The target is an SCP2 domain-containing protein from Actinomycetota, or one domain of it: MMSVQYRVVFKKNDEAIEGPDDADVVIRIDAKNATMNPTTAFMAGKLKAEGNTRSLFEALWSGEAEKVISQLASRP

The starting design is an 81-residue minibinder: NIRDQPYSSKAEDPALAGDPEYRLRMAGKRMSLFISYVFSRVRGTGDYSPETIRPFRSPIDQAKGVLAEKLAALEAYLAAA

Here is the predicted structure of the unmutated complex.
């Protein structure tokens, strides 16, 4: 199946990352927006993406994006 | 069918990021892509029953809310001109 890399940006040069570097799509969002519904954030232009369009929407639709982004924003 | 089409957020022009008309147009383009995906999911099930379609309602309602917000921002901008 298609793979996804997620990046939550806390500040310049400070990102929490999950997923492979060769993913089919890279999804990036600022930490201040990480509690938004990711589909809503995408529509608003706050969730950024580069790569395969279907992989992006499957990640949003399945709930995977919400789960992973929430985990990354929480920082261990 | 959007299965292999590339997407890039960098295709949006940062010089226009503050322009209410541009923001509404870009939200509309993102909504168009989302709608195409939703229809491909529904078509792929082969089942248009309410039980199958109901999960699509919430993502669509959220997307409509964003468009309404962008339209209101444009209207406010025009009224102040």
């Amino acid at each position: 199946m298609m793979s996804v890399q997620y990046r939550v940006v806390f500040k310049k040069n400070d990102e929490a990352i999950e997923g492979p570097d060769d993913a089919d799509v890279v999804i990036r969002i600022d930490a201040k927006n990480a509690t938004m519904n990711p589909t809503t954030a995408f529509m608003a232009g706050k969730l950024k993406a580069e790569g395969n369009t279907r992989s992006l929407f499957e990640a949003l639709w399945s709930g995977e994006a919400e789960k992973v982004i929430s985990q990354l924003a929480s920082r261990p | 069918n959007i299965r292999d089409q590339p997407y890039s957020s960098k295709a949006e022009d940062p010089a226009l990021a503050g322009d209410p008309e541009y923001r509404l147009r870009m939200a509309g383009k993102r909504m168009s892509l989302f709608i195409s995906y939703v229809f491909s999911r529904v078509r792929g099930t082969g089942d248009y029953s309410p039980e199958t379609i109901r999960p699509f309602r919430s993502p669509i309602d959220q997307a409509k809310g964003v468009l309404a917000e962008k339209l209101a921002a444009l209207e406010a901008y025009l009224a102040a001109a």

The site has two parts. A target strand, K48 to E50, and the residues just after it offer backbone hydrogen bonds to the binder's N-terminal loop. Alongside, the target's helices present F42, M43, F57 and W61 to the binder's two helices, with the charged R54 and E58 nearby. All structures here come from models, and their effects on binding are computed rather than measured. Each trial makes one or more swaps in the incumbent, the best design so far, and is compared with it.

## Trial 1: P55→K

If P55→K is made, the binder is predicted to bind the target better. The helix 2 proline only grazes target W61, whereas lysine lies against it, and binder V38 joins in as P59 loses its contact. A long side chain probably covers the indole better, and removing a proline may also ease the helix. This variant becomes the incumbent.

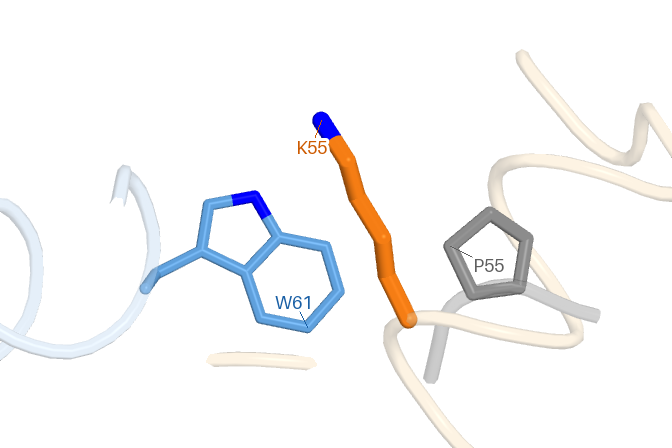
P55→K beside target W61, with the old side chain in gray, the new one in orange and the target in blue. Here and below, any dashes link polar atoms that lie close in one sampled model; the text counts only contacts that most of the models share.

## Trial 2: L33→I/R41→I

With L33→I/R41→I, the modelled grip on the target is far worse. In the incumbent, L33 rests on target F57, while R41 forms a salt bridge with target E58 and leans on W61. The variant yields no reliable pose. Isoleucine cannot make that bridge, and its β-branch suits helices less well, but neither swap can be blamed alone.

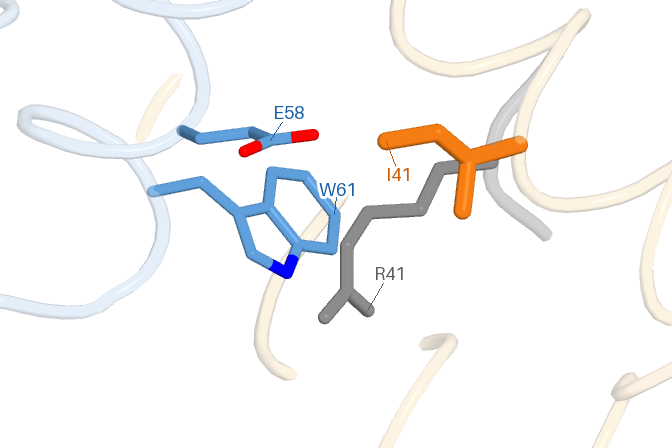
R41→I with target E58 and W61.

## Trial 3: R30→V

In the R30→V variant, the predicted interaction is greatly weakened. R30, in helix 1, lies across target F42 and M43 and donates a hydrogen bond to the M43 backbone. The variant cannot be placed with confidence, so we can only infer that the short, nonpolar valine fails to replace that reach and bond.

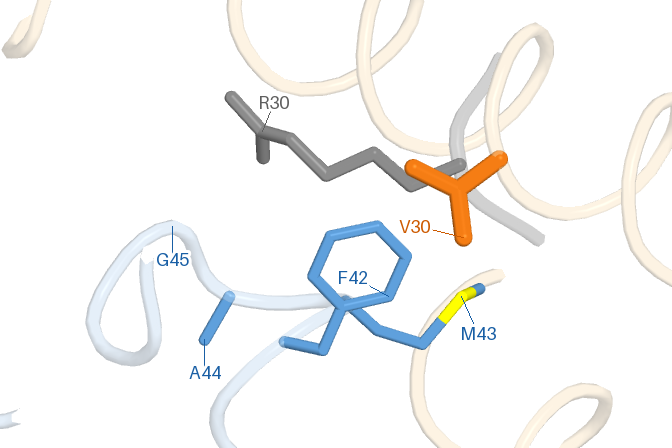
R30→V with target F42, M43, A44 and G45.

## Trial 4: Y37→R/F56→Y

Summed up briefly, the prediction for Y37→R/F56→Y is far worse. Binder Y37 contacts target F57, E58 and W61 and hydrogen-bonds to E58, while F56 only brushes W61. Losing the well-embedded tyrosine seems the likelier cause, but the swaps come together and leave no trustworthy structure to inspect.

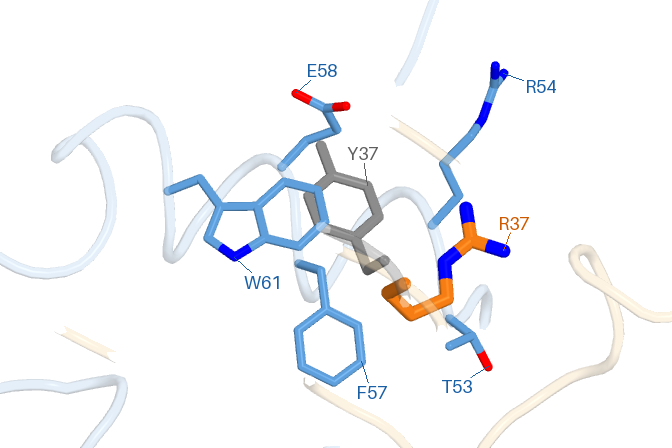
Y37→R with target T53, R54, F57, E58 and W61.

## Trial 5: F56→H

The predicted call on F56→H is that it reduces binding. Histidine actually sits against target W61 more fully than the phenylalanine does, so the contacts do not explain the result. A residue can gain contact with the target while the design as a whole fares worse.

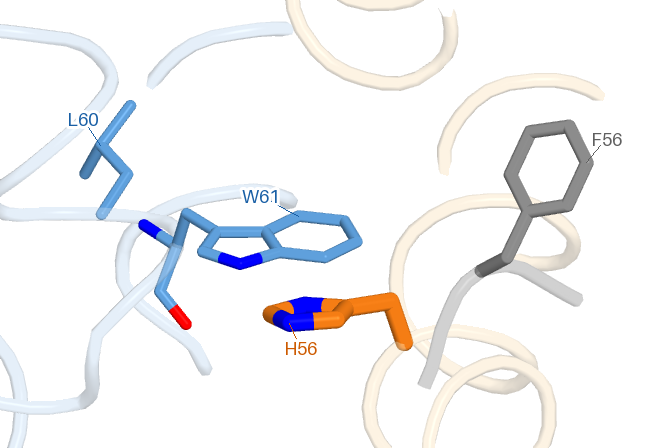
F56→H near target L60 and W61, with the old binder laid onto the new pose.

## Trial 6: R30→L

With R30→L, the binder is expected to rank far below the incumbent. Leucine might seem a fair match for the nonpolar target F42 and M43, yet, as with valine, no dependable pose emerges. This suggests that hydrophobicity alone is not enough, and that arginine's length or its hydrogen bond to the target backbone matters.

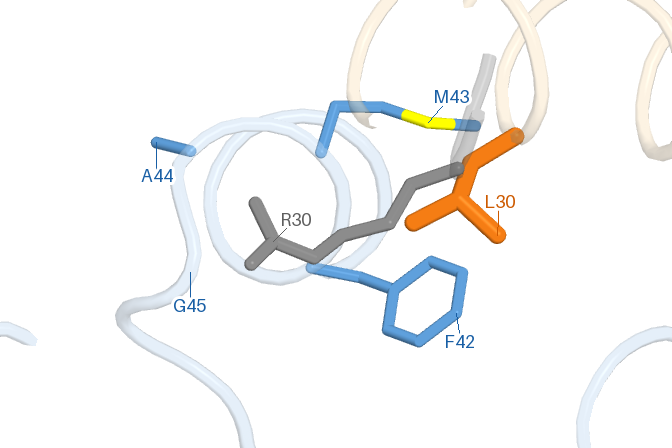
R30→L with target F42, M43, A44 and G45.

## Trial 7: R41→K

If R41→K is made, the binder is predicted to bind about equally well. Lysine keeps both the salt bridge to target E58 and the contact with W61. Elsewhere, binder T52 reaches target W61, while binder D4 loses its bridge to R54. Either long, positive side chain seems to serve, and the incumbent keeps R41.

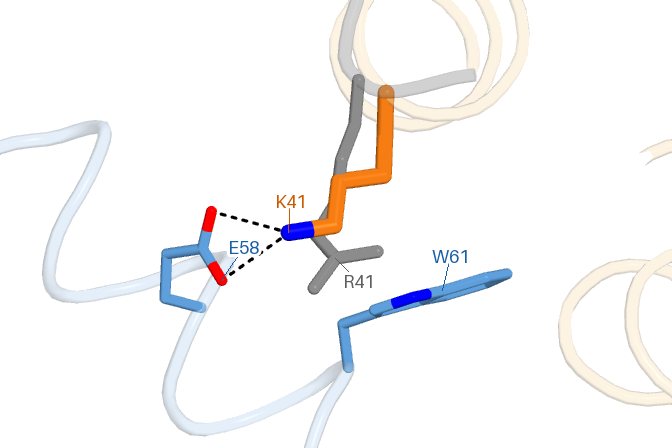
R41→K with target E58 and W61.

## Trial 8: Y7→F/K10→G

With Y7→F/K10→G, the computed grip is worse. Phenylalanine retains the tyrosine's packing against target F42, A49, T53 and L56. Glycine keeps a backbone hydrogen bond to target E50 but has no side chain to lay against it. Binder D4 also loses its bridge to target R54, and R30 its bond to M43. A floppier loop or the missing hydroxyl could be responsible.

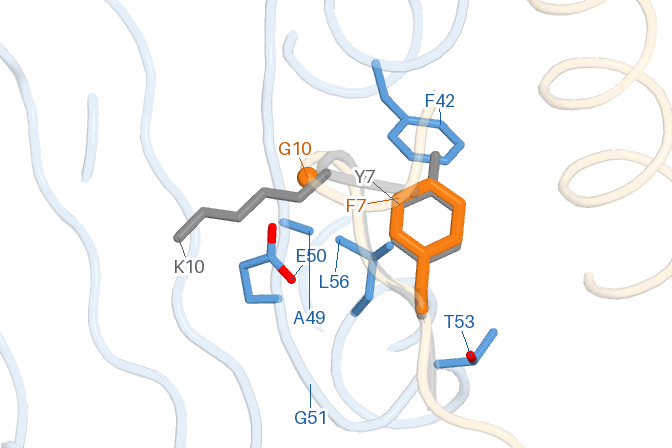
Y7→F/K10→G with target F42, A49, E50, G51, T53 and L56.

## Trial 9: Y7→N/L33→F

In the Y7→N/L33→F variant, the modelled interaction is weakened. Asparagine hydrogen-bonds to the backbone of target G51 but gives up the ring's contacts with F42, A49, T53 and L56. Binder F33 meets target F57, as leucine does. The lost ring is a plausible cause, though it is not tested alone.

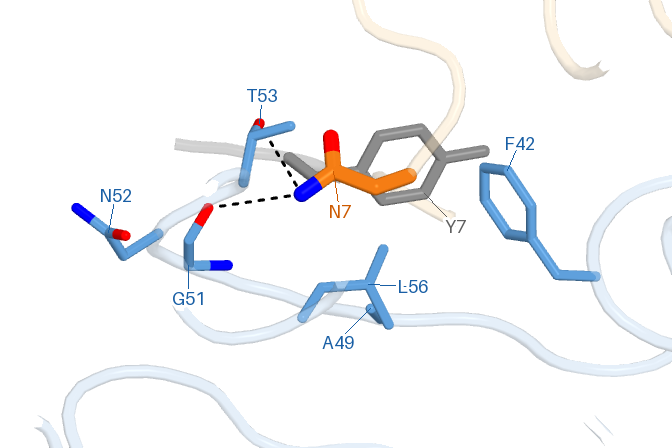
Y7→N with target F42, A49, G51, T53 and L56, the old binder laid onto the new pose.

## Trial 10: R3→E/P59→V

In short, the forecast for R3→E/P59→V is far better. The incumbent's R3 has no lasting target contact, whereas glutamate forms a salt bridge with target R54. In helix 2, P59 only skims target T39 and M43, while valine settles against W61. Matched charge, nonpolar packing and a more regular helix may all contribute. Both swaps enter the incumbent, joining K55.

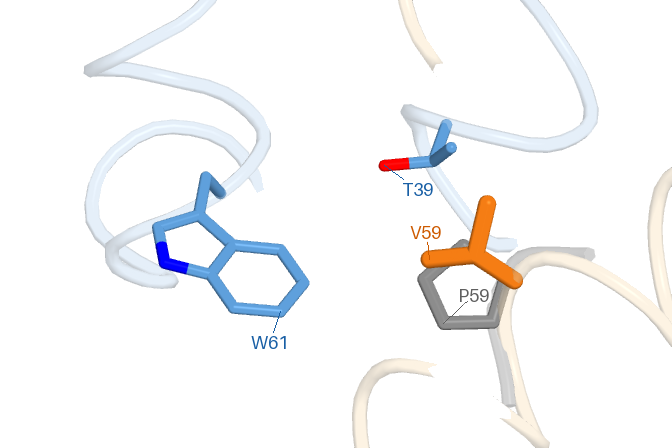
P59→V with target T39 and W61.

## Trial 11: Y7→F/S9→D

For Y7→F/S9→D, the predicted call is reduced binding. Phenylalanine again preserves the contacts of position 7. Aspartate still pairs with target A49 and touches K48, but binder residues 9 and 10 lose their backbone hydrogen bonds to E50. Binder R30 also ends up near the like-charged target K48. Disturbed strand pairing may explain the loss, although neither swap is isolated.

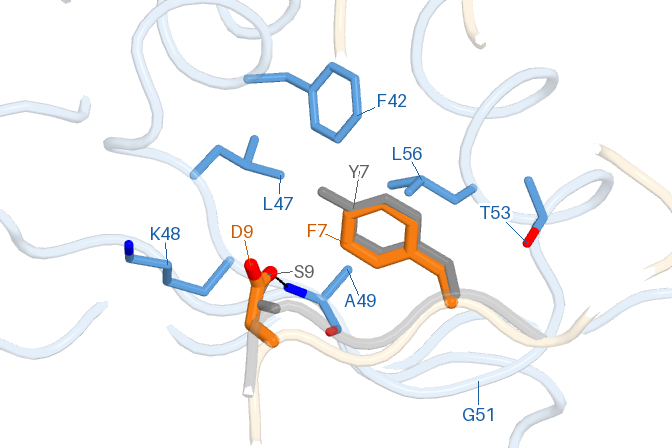
Y7→F/S9→D with target F42, K48, A49, G51, T53 and L56.

## Trial 12: F34→Q/K70→R

With F34→Q/K70→R, the binder is predicted to rank below the incumbent. Binder F34 sits among target T39, F57, L60 and W61. Glutamine hydrogen-bonds to T39 and touches F42 and F57, but leaves L60 and W61. Since R70 repeats the lysine's contacts with target A44, suspicion falls on placing a polar amide in a largely nonpolar patch.

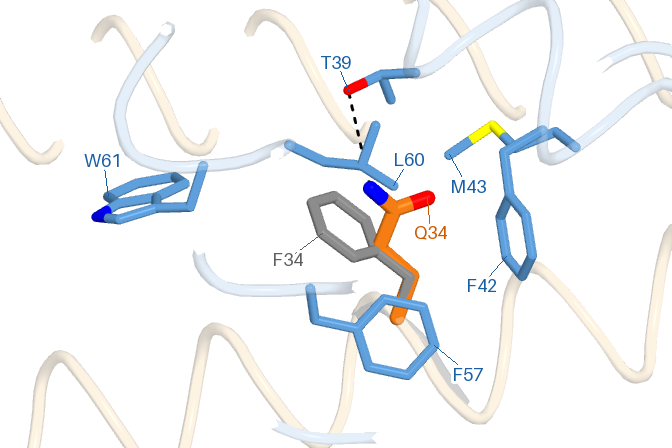
F34→Q with target T39, F42, M43, F57, L60 and W61.

## Trial 13: R30→Y/F34→M

If R30→Y/F34→M is made, binding is expected to be worse. Tyrosine covers target F42, M43 and G45 but lacks arginine's hydrogen bonds to the F42 and M43 backbone. Methionine keeps much of the phenylalanine's packing, adding target F42 and M43 while losing W61. The new packing apparently does not repay what the pair gives up.

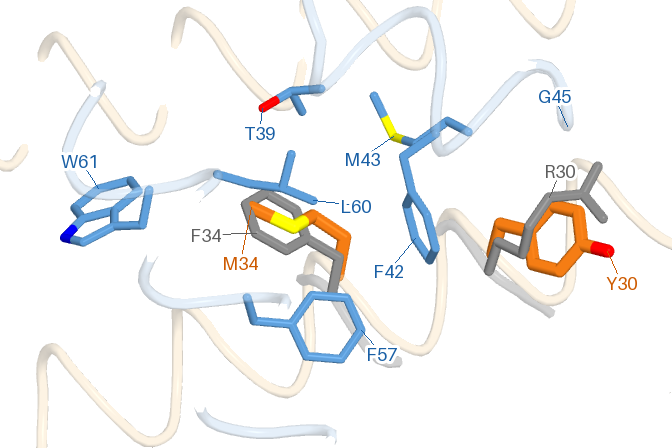
R30→Y/F34→M with target T39, F42, M43, G45, F57, L60 and W61.

## Trial 14: Y37→M/K70→F

With Y37→M/K70→F, the predicted grip is far worse. Methionine touches target T53, F57 and W61 but loses the tyrosine's packing and hydrogen bond with E58. Binder K70 rests on target A44 and bonds to its backbone, whereas phenylalanine finds no stable partner. Each helix thus loses a polar attachment, and either loss could matter.

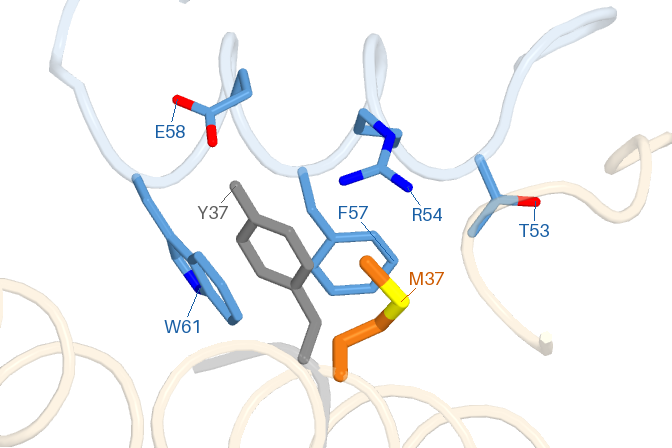
Y37→M with target T53, R54, F57, E58 and W61.

## Trial 15: A27→R/Q62→N

In the A27→R/Q62→N variant, the computed interaction is much weakened. Asparagine keeps the glutamine's hydrogen bond to target T40. Binder A27 hardly reaches target M43, but arginine extends to A44, and binder V66 and K70 both lose their hold there. The bulky newcomer may crowd helix 2 away, though the shorter residue 62 could also shift it.

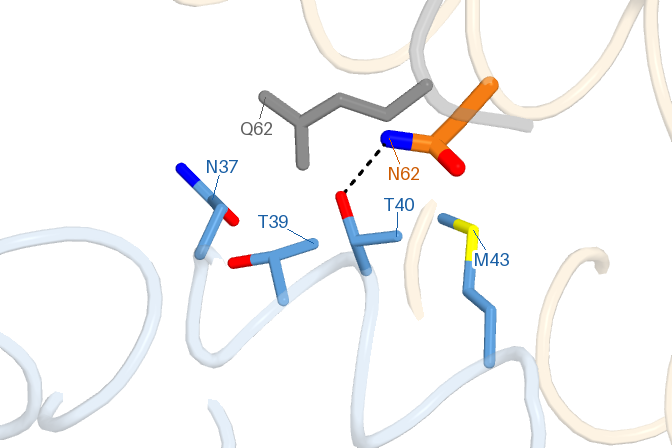
Q62→N with target N37, T39, T40 and M43.

## Trial 16: S8→Y/K55→W

Put briefly, S8→Y/K55→W is predicted to be far worse. Binder S8 hydrogen-bonds to target E50, and K55 to the backbone of target W61. The aromatic replacements touch the same partners without those bonds, and binder V59 loses contact with W61. Bulk seems a poor exchange for polar contacts in at least one of these places.

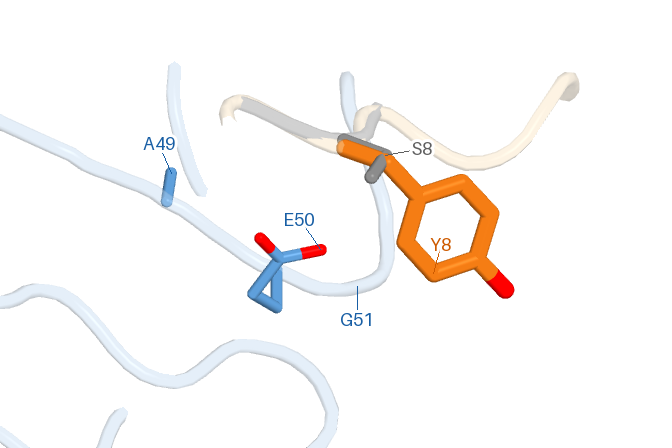
S8→Y with target A49, E50 and G51.

## Trial 17: M31→S/G44→R

The predicted call on M31→S/G44→R is that it enhances binding. Serine touches target M43, as methionine does, and binder position 44 has no persistent target contact before or after, so the swapped residues' contacts do not explain the gain. It may be indirect: arginine favors a helix more than glycine does, binder T52 now meets target W61, and binder Q62 moves from target T40 to N37 and T39. Both swaps are carried forward.

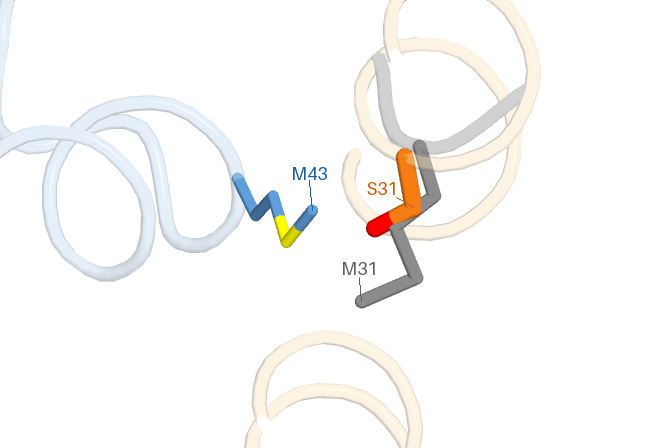
M31→S with target M43.

## Trial 18: F34→Y/D61→N

With F34→Y/D61→N, the binder is expected to rank alongside the incumbent. Tyrosine keeps the ring against target T39, F57 and L60, and trades packing with W61 for a hydrogen bond to its backbone. Binder position 61 makes no lasting target contact in either form. The patch appears to tolerate a hydroxyl, and the incumbent stays.

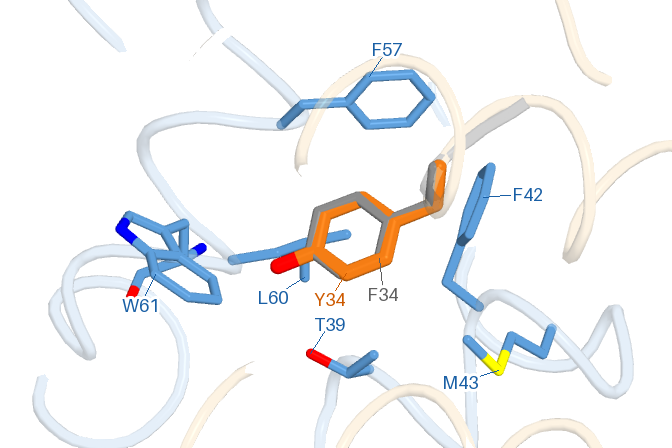
F34→Y with target T39, F42, M43, F57, L60 and W61.

## The resulting design

The best design overall is that of trial 17, which carries R3→E/M31→S/G44→R/P55→K/P59→V. It is predicted to bind far better than the start, and its interface is modelled with confidence.

Its sequence is: NIEDQPYSSKAEDPALAGDPEYRLRMAGKRSSLFISYVFSRVRRTGDYSPETIRKFRSVIDQAKGVLAEKLAALEAYLAAA

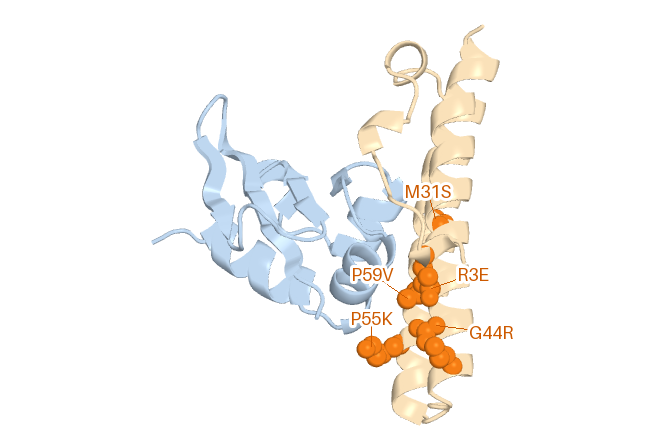
The whole final complex, with the target in pale blue, the binder in pale orange and the side chains that differ from the start as orange spheres.

## What this target wants from a binder

Along the target strand, the predictions favor a binder loop that keeps its backbone hydrogen bonds to A49, E50 and G51. The preferred loop has Y7 against target F42 and L56, small serines at 8 and 9, K10 over target E50, and acidic residues at 3 and 4 facing target R54.

In helix 1, they favor R30 reaching the backbone of target F42 and M43, phenylalanine or tyrosine at 34, Y37 spanning target F57 and E58, and arginine or lysine at 41 to pair with E58. In helix 2, they favor K55 and V59 against target W61, with F56 retained, Q62 near target N37 and T39, and V66 and K70 on target A44.

The predictions argue against valine or leucine at binder position 30, proline at 55 and histidine at 56. With less certainty, because the evidence comes from paired swaps, they also argue against removing the rings at 7, 34 and 37, adding bulk at 27, and replacing the hydrogen-bonding side chains at 8, 55 and 70 with aromatic ones.